# Mutating a nanobody against the PH domain of human PLEKHN1

The nanobody covers an exposed strand edge and the neighbouring loops on the PH domain of human Pleckstrin homology domain-containing family N member 1 (PLEKHN1). The strand offers backbone hydrogen bonds, and beside it lies a hydrophobic patch of phenylalanine, leucine and proline side chains.

Target sequence: VVHYAKVQLRFQHSQDVSDCYLELFPAHLYFQAHGSEGLTFQGLLPLTELSVCPLEGSREHAFQITGPLPAPLLVLCPSRAELDRWLYHLEKQTALL

Starting nanobody: EVQLVESGGGLVQPGRSLTLSCAASGFSVSDWEMGWYRQAPGKQRELVAAIEAYIIAIADSVKGRFTISRDNAKNSIYLQMNSLRPEDTALYYCAAFDYNILRRYWGQGTQVTVSS

Computed backbone of the complex, before any changes:
């Protein structure tokens, strides 16, 4: 595991967030999030098919994941420092591919 | 024309396994959200599992027992159902969602009955 941290995930068409650990592997990003309504979401996302976009502003420390997903996945970090660590690691791993 | 054809249902004893198959035509399963829903008598239709791109959703009631998978070459999805219980008894439907026009398509359903 290159990096992992507790984050909140929000799927774009939902106002609910799910706490989970987001795990960065050399070529994949993985999560398992327990959502509302009795569902569990699992993602194993290849880094070569993702785009990562930081959300500008001070409202939330967040970035979006897009790519072959029909809707963006919002990742909410607990602090600016953790956001910066995620952006660094994702950029570094993506550049190695 | 979009078509979904389910197969693999049947009568099985508790604790056994079944594999449901859904053959799709008229679209590529890799382009749409695909899912399995079920409806027991007197109950509302509920999502069992869905797959879209690299994300899956699975109902907590079947997590660890049921697995959805997709085979793009056969343009099909599957539901592997292990450790079946009587409460899994239902009519199982394959569904496909075209989020460009906001339309969901349904198969005819395949019956799964879990009974001693």
């Amino acid at each position: 595991v290159v990096h992992y941290a507790k984050v909140q995930l929000r799927f774009q068409h939902s106002q609910d967030v799910s706490d989970c650990y987001l795990e960065l592997f050399p070529a994949h990003l993985y999560f398992q999030a327990h959502g509302s309504e009795g569902l569990t979401f699992q993602g194993l996302l290849p880094l070569t098919e993702l785009s990562v976009c930081p959300l500008e502003g001070s409202r939330e420390h967040a970035f979006q994941i897009t790519g072959p997903l029909p809707a963006p996945l919002l990742v909410l970090c607990p602090s600016r420092a953790e956001l910066d660590r995620w952006l660094y690691h994702l950029e570094k791993q993506t550049a190695l591919l | 024309e979009v078509q979904l054809v389910e197969s693999g249902g049947g009568l099985v004893q508790p604790g056994r396994s079944l594999t449901l198959s859904c053959a799709a035509s008229g679209f590529s399963v890799s382009d749409w959200e695909m899912g399995w829903y079920r409806q027991a008598p007197g109950k509302q239709r509920e999502l069992v599992a869905a797959i879209e791109a690299y994300i899956i959703a699975i109902a907590d009631s079947v997590k660890g027992r049921f697995t959805i998978s997709r085979d793009n070459a056969k343009n099909s999805i599957y539901l592997q159902m292990n450790s079946l219980r009587p409460e899994d008894t239902a009519l199982y439907y394959c569904a496909a969602f075209d989020y460009n026009i906001l339309r969901r398509y349904w198969g005819q359903g395949t019956q799964v009955t879990v009974s001693s």

All structures and effects on binding here come from computational prediction, and none is measured. Residues are numbered sequentially along each chain, without an antibody numbering scheme.

In the starting model, the binder's CDR2 runs alongside the target strand. Binder Tyr54, Ile56, Ile58 and framework Asp60 form backbone hydrogen bonds with target Leu44, Gln42, Thr40 and Gly38, respectively. Between them, binder Ile55 meets target Phe11, Phe31 and Leu69, and binder Ala57 rests against target Phe41. Binder Glu52 and Tyr99 both touch Pro70 in a target loop.

## Round 1: A57H and Y99F

With A57H in CDR2 and Y99F in CDR3, the modelled interaction gets much weaker. The original residues touch target Phe41 and Pro70, respectively, but the variant cannot be placed reliably, so its contacts are unknown. A histidine ring may crowd the strand, although the loss of the tyrosine hydroxyl could also contribute. Neither mutation is kept.

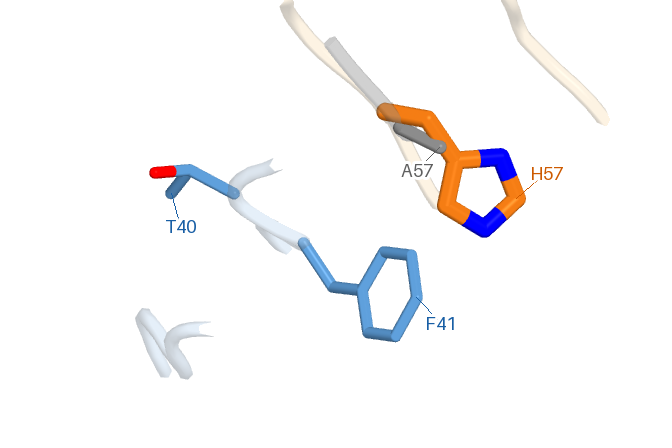
A57H beside target Thr40 and Phe41, with the old side chain gray, the new one orange and target residues blue. Only one of the repeated predictions is pictured each time, with dashes for its possible hydrogen bonds; some don't hold up in repeat predictions, and the text doesn't count them.

## Round 2: I55A and I56D

The pair I55A and I56D scores far below the starting design, and no dependable binding arrangement emerges. Alanine removes most of the side chain that reaches target Phe11, Phe31 and Leu69, while aspartate puts a charged, poor strand former opposite target Gln42. Either could undermine the CDR2 pairing, and both are dropped.

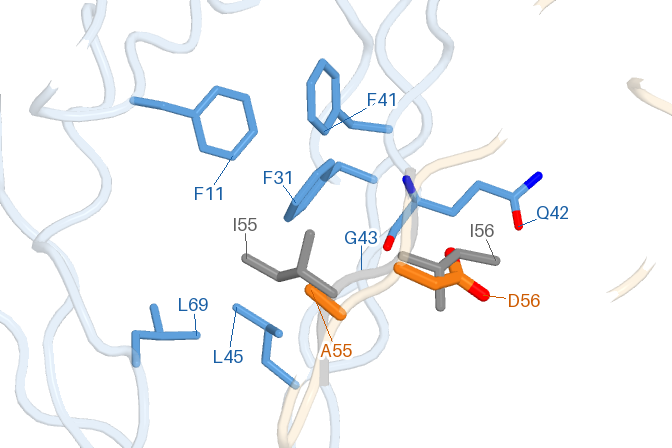
I55A and I56D laid onto the earlier pose, near target Phe11, Phe31, Gln42 and Leu69.

## Round 3: I55L

On its own, I55L is predicted to be neutral. Leucine keeps target Phe11 and Phe31 and trades Leu69 for Phe41 and Pro70, while binder Ala53 picks up the Leu69 contact. An aliphatic side chain of equal size apparently covers the patch about as well. The starting design remains the best design so far.

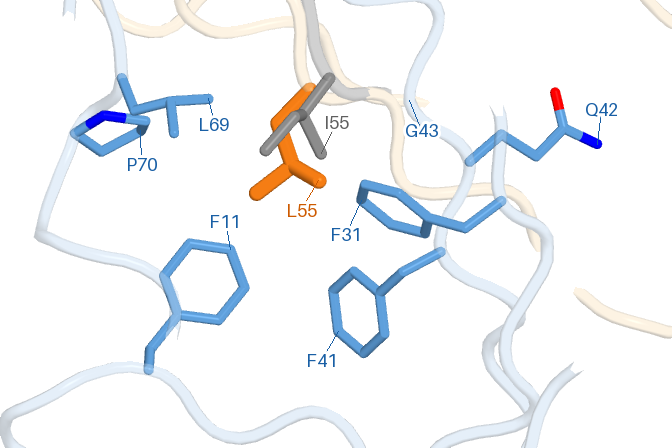
I55L among target Phe11, Phe31, Phe41, Leu69 and Pro70.

## Round 4: I55S and I58M

Combining I55S with I58M gives a far poorer predicted binder, whose position on the target is uncertain. Serine is small and polar, an unlikely match for the hydrophobic patch that binder Ile55 occupies. Methionine also replaces a good strand former opposite target Thr40, so the loss cannot be assigned to one mutation. Both are discarded.

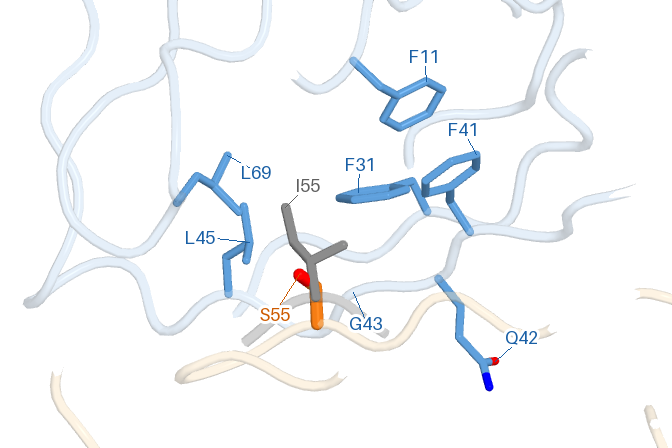
I55S with target Phe11, Phe31, Leu45 and Leu69.

## Round 5: A53G and A59R

The CDR2 mutations A53G and A59R are together predicted to be beneficial. Binder Ala59 only grazes target Gly38 and Leu39, whereas arginine lies against Leu39 and hydrogen bonds to the backbone of target Glu37. Its long stem and polar tip suit those two roles. Binder position 53 makes only marginal contact before and after. The contacts point to arginine, though glycine may help the loop turn. Both are carried forward in the best design so far.

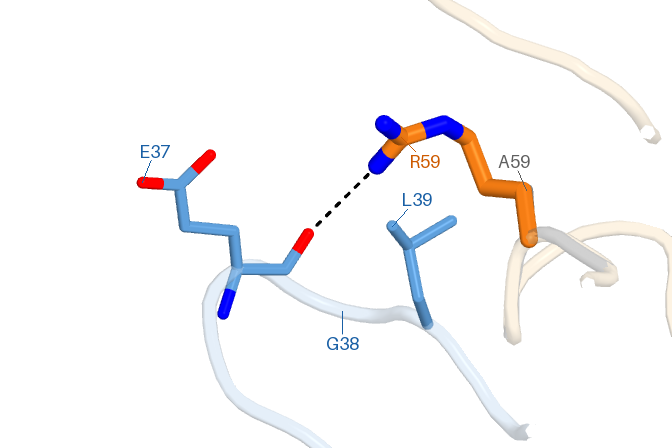
A59R next to target Glu37, Gly38 and Leu39.

## Round 6: S28T and E33R

Adding S28T and E33R in CDR1 makes the modelled interaction stronger. Binder position 28 has no lasting target contact as either residue. Binder Glu33 has none either, and its arginine replacement just brushes target His13 and Pro70. Longer reach or reversed charge may help, but such light contacts do not explain the gain. Both mutations join the best design so far.

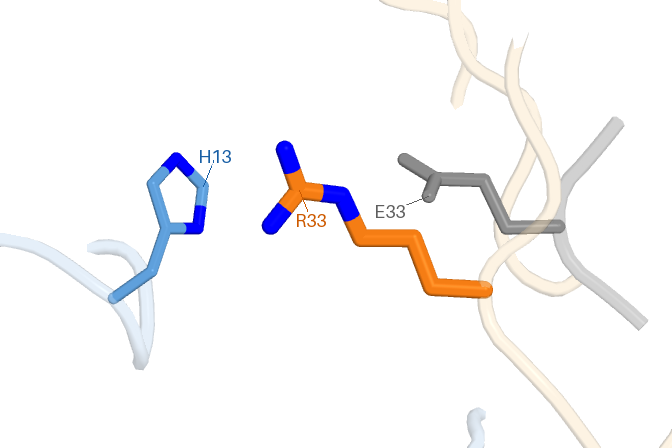
E33R near target His13.

## Round 7: G53I

G53I scores far below the best design so far. Glycine skims target Pro68, Leu69 and Pro70, whereas isoleucine finds no stable contact, and binder Tyr99 loses target Ala71. A bulky, branched residue probably distorts a turn that accommodates glycine or alanine. Glycine stays.

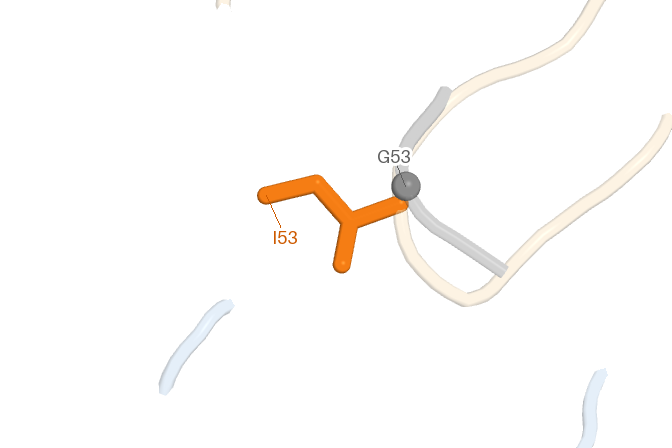
G53I, with the old binder laid onto the new pose and no target residue close enough to draw.

## Round 8: I56T and A57L

Together, I56T and A57L are predicted to be deleterious. Threonine preserves the backbone hydrogen bond to target Gln42, and leucine touches target Phe41 as alanine does. With the same partners before and after, the contacts leave the decline unexplained. Neither mutation is retained.

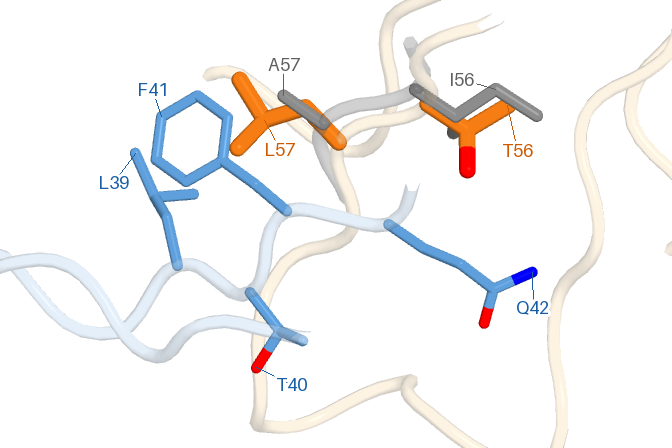
I56T and A57L along target Leu39, Thr40, Phe41 and Gln42.

## Round 9: I55Y and Y99M

The modelled interaction becomes much weaker with I55Y and Y99M. Tyrosine at binder position 55 keeps target Phe31 and Leu69 and adds Leu45 and Pro70, but loses Phe11. Methionine gives up the contacts that binder Tyr99 makes with target Gln12, Pro70 and Ala71. An oversized ring in the patch and a missing ring at the loop are both plausible causes. The pair is set aside.

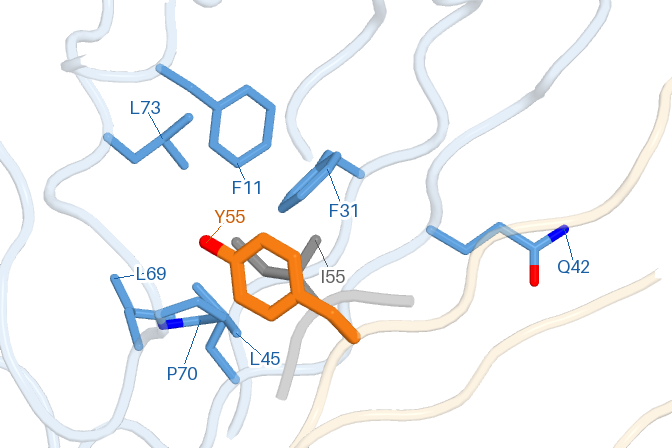
I55Y amid target Phe11, Phe31, Leu45, Leu69 and Pro70.

## Round 10: E52S and A57Y

E52S with A57Y yields a far poorer predicted binder, for which no trustworthy complex is found. Serine may be too short to reach target Pro70 as glutamate does, and tyrosine may be too bulky beside target Phe41. This echoes the ring placed at binder position 57 in round 1, but neither round isolates it. The best design so far is unchanged.

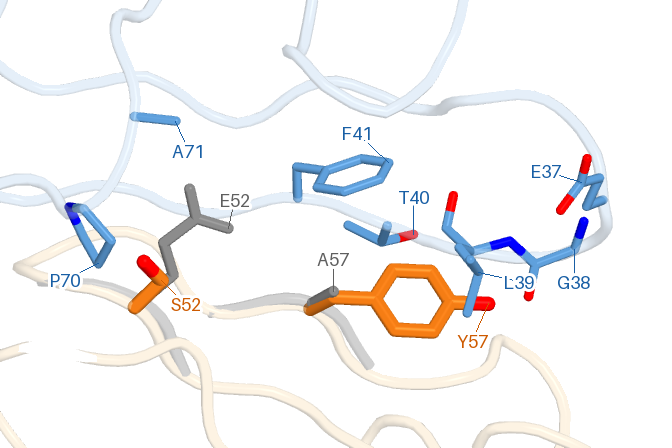
E52S and A57Y laid onto the earlier pose, with target Leu39, Phe41, Pro70 and Ala71.

## Round 11: Y54N

The single mutation Y54N is predicted to be strongly deleterious. Tyrosine lies across target Leu45, Pro46, Glu49 and Pro68 and hydrogen bonds to Glu49. Asparagine loses all of this, although it keeps the backbone pairing with target Leu44 and adds another bond to that backbone. Binder Arg59 also loses its bond to target Glu37, and binder Tyr99 leaves target Pro70 and Ala71. The broad ring seems to steady the wider interface, and it is kept.

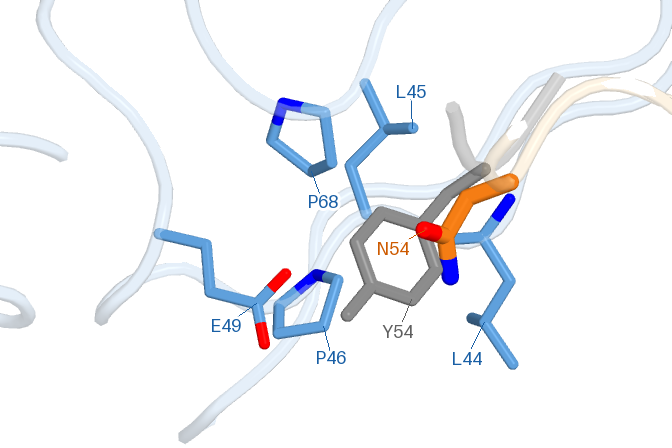
Y54N beside target Leu44, Leu45, Pro46, Glu49 and Pro68.

## Round 12: E52R and R59Q

A variant carrying E52R and R59Q scores far below the best design so far. Arginine at binder position 52 has only a glancing contact with target Pro70, and binder Tyr99 slips off Pro70 and Ala71. The shorter glutamine at position 59 loses the bond to target Glu37 and most contact with Leu39. Both ends of the interface appear to loosen, and neither mutation is adopted.

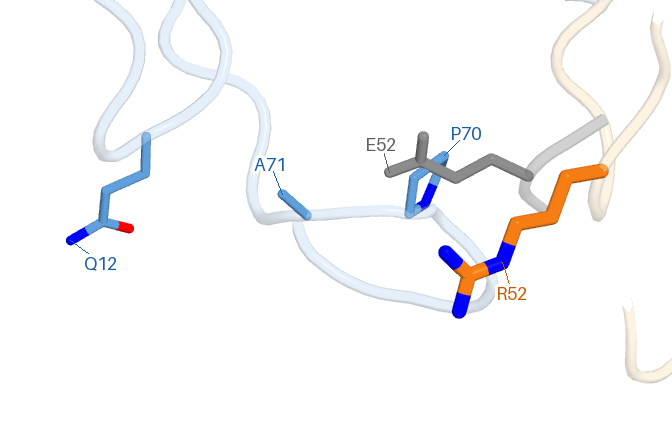
E52R near target Gln12, Pro70 and Ala71.

## Round 13: W32Y and I58Y

With W32Y and I58Y, the modelled interaction gets weaker. Either aromatic residue at binder position 32 only skims target Pro70, and position 58 keeps its backbone bond to target Thr40. The contacts offer no clear cause, and the design retains Trp32 and Ile58.

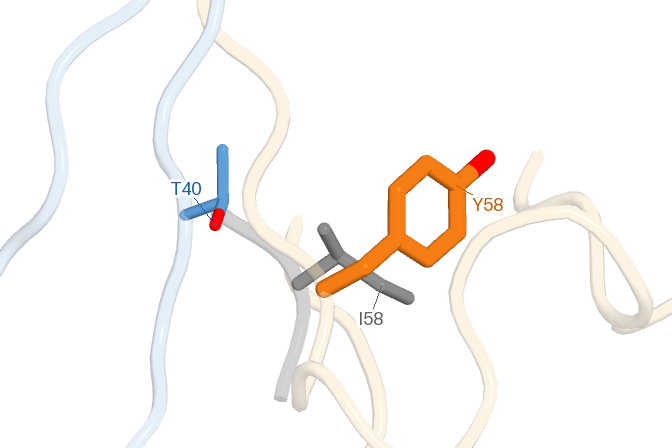
I58Y opposite target Thr40.

## Round 14: Y54S and Y99R

Y54S and Y99R make a poorer predicted binder. Serine forms a backbone hydrogen bond with target Pro68 in place of Leu44, and the ring's contacts with target Leu45, Pro46 and Glu49 disappear. Arginine at binder position 99 hardly reaches target Pro70. Losing two flat surfaces against a proline-rich site probably accounts for the decline, so both tyrosines stay.

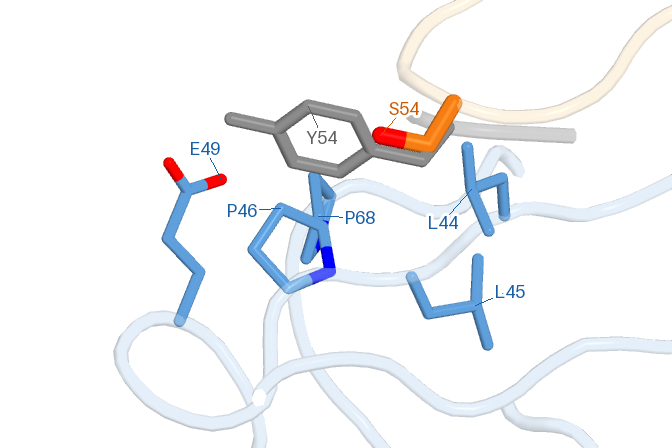
Y54S with target Leu44, Pro46, Glu49 and Pro68.

## Round 15: R33I and I55P

R33I plus I55P is predicted to be highly deleterious, and the binder shifts on the target. Proline leaves the hydrophobic patch and makes a backbone hydrogen bond to target Gln42, while binder Ile33 settles against target Pro68, Leu69 and Pro70. Binder Tyr54 loses its backbone pairing with target Leu44. Proline's constrained backbone likely disrupts the strand, though isoleucine may also encourage the shift. Both are rejected.

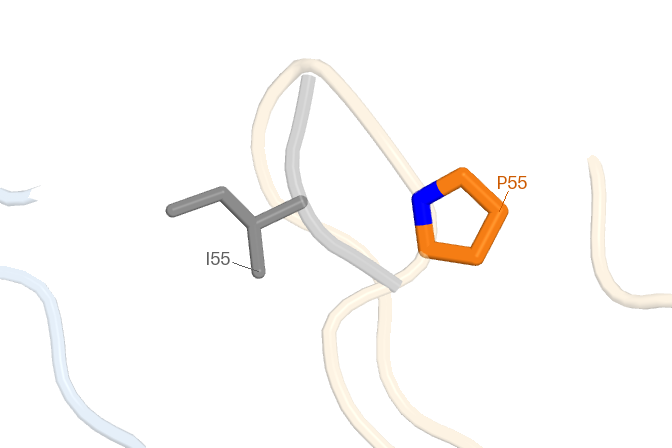
I55P, with the old binder laid onto the new pose and no target residue near enough to show.

## Round 16: Y54G and Y99F

The combination of Y54G and Y99F scores below the best design so far. Glycine maintains the backbone bond to target Leu44 but has no side chain to cover Leu45, Pro46, Glu49 and Pro68. Phenylalanine still meets target Pro70 and Ala71, exchanging Gln12 for His13. The missing ring at binder position 54 is therefore the likelier cause, although it is not isolated here. Neither mutation goes forward.

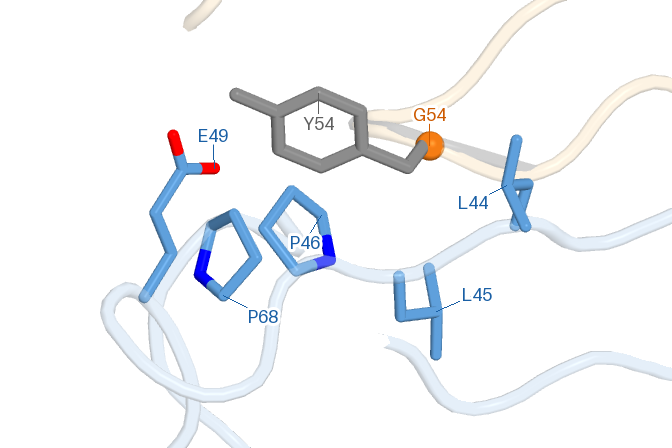
Y54G facing target Leu44, Leu45, Pro46, Glu49 and Pro68.

## Round 17: I55L and Y99L

Pairing I55L with Y99L weakens the modelled interaction. Binder Leu55 touches target Phe31, Phe41 and Pro70 but gives up Phe11 and Leu69. Binder Leu99 holds no persistent contact, and binder Tyr54 loses target Leu45. The neutral result in round 3 suggests that the lost ring at position 99 matters, though that round uses an earlier design. The pair is dropped.

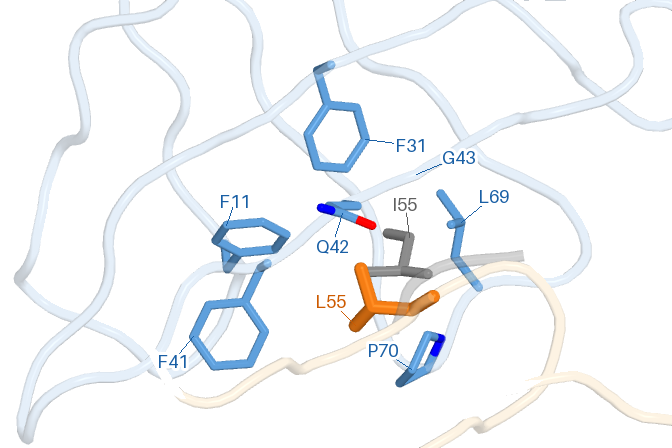
I55L surrounded by target Phe11, Phe31, Phe41, Leu69 and Pro70.

## Round 18: R33Q and I55L

R33Q and I55L produce a much poorer predicted binder. Glutamine loses arginine's light contacts with target His13 and Pro70, and leucine keeps target Phe11 and Phe31 without Leu69. The backbone bond between binder Tyr54 and target Leu44 also disappears. Leucine sits differently in each variant that carries it, so its effect may depend on its neighbours. The binder keeps Arg33 and Ile55.

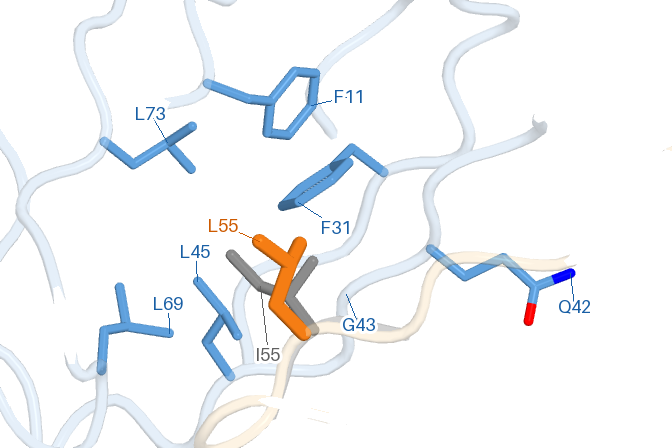
I55L near target Phe11, Phe31, Leu45, Leu69 and Leu73.

## Round 19: A57Q

A57Q scores above the best design so far and is kept. Glutamine retains alanine's contact with target Phe41 and extends to Leu39. Elsewhere, binder Arg33 and Glu52 both gain hydrogen bonds to target His13, while binder Lys63 loses contact with target Thr40. A slender, flexible side chain may fit along this strand more easily than histidine, leucine or tyrosine, although each of those is tested only alongside a second mutation.

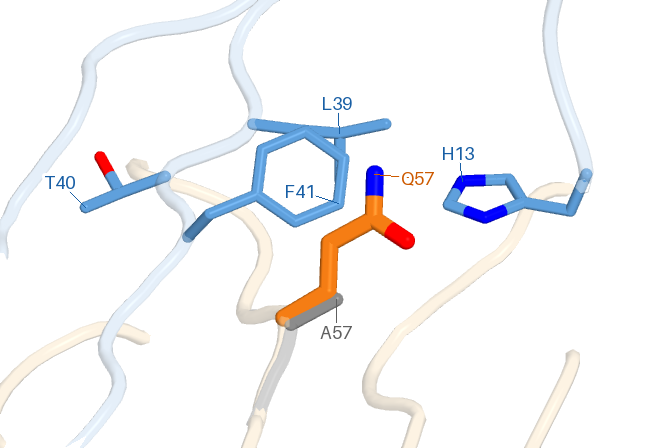
A57Q with target His13, Leu39, Thr40 and Phe41.

## The resulting design and what the target favors

The best design overall carries S28T, E33R, A53G, A57Q and A59R. It is a far better predicted binder than the starting nanobody, and its interface is modelled with confidence.

Final sequence: EVQLVESGGGLVQPGRSLTLSCAASGFTVSDWRMGWYRQAPGKQRELVAAIEGYIIQIRDSVKGRFTISRDNAKNSIYLQMNSLRPEDTALYYCAAFDYNILRRYWGQGTQVTVSS

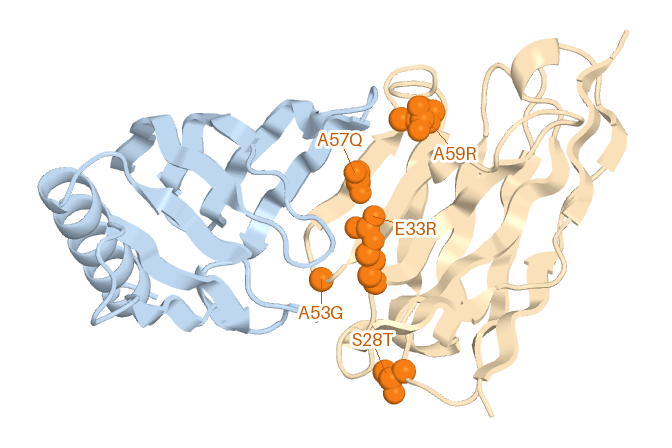
The whole final complex, with the target pale blue, the binder pale orange and side chains that differ from the start as orange spheres.

The predictions favor a binder that pairs with the target's exposed strand through the backbones of binder positions 54, 56, 58 and 60. Along this stretch, they favor tyrosine at 54 to cover target Pro46 and Pro68 and bond to Glu49. Position 55 suits a medium-sized aliphatic residue against target Phe11, Phe31 and Leu69, with leucine matching isoleucine only in the starting design. Glutamine at 57 spans target Leu39 and Phe41, and binder position 53 is best kept small.

Support for the flanking positions comes from paired mutations and is less direct. It favors binder Arg59 reaching the backbone of target Glu37, binder Arg33 and Glu52 sharing target His13, and an aromatic ring at binder position 99 against target Pro70 and Ala71.

The predictions argue against bulk at binder position 53 and against removing the ring at 54. More tentatively, they disfavor small, polar, aromatic or proline residues at 55, rings at 57 and non-aromatic residues at 99. Several poorer predicted binders keep their backbone bonds at the mutated positions, so strand pairing appears to need well-fitted side chains around it.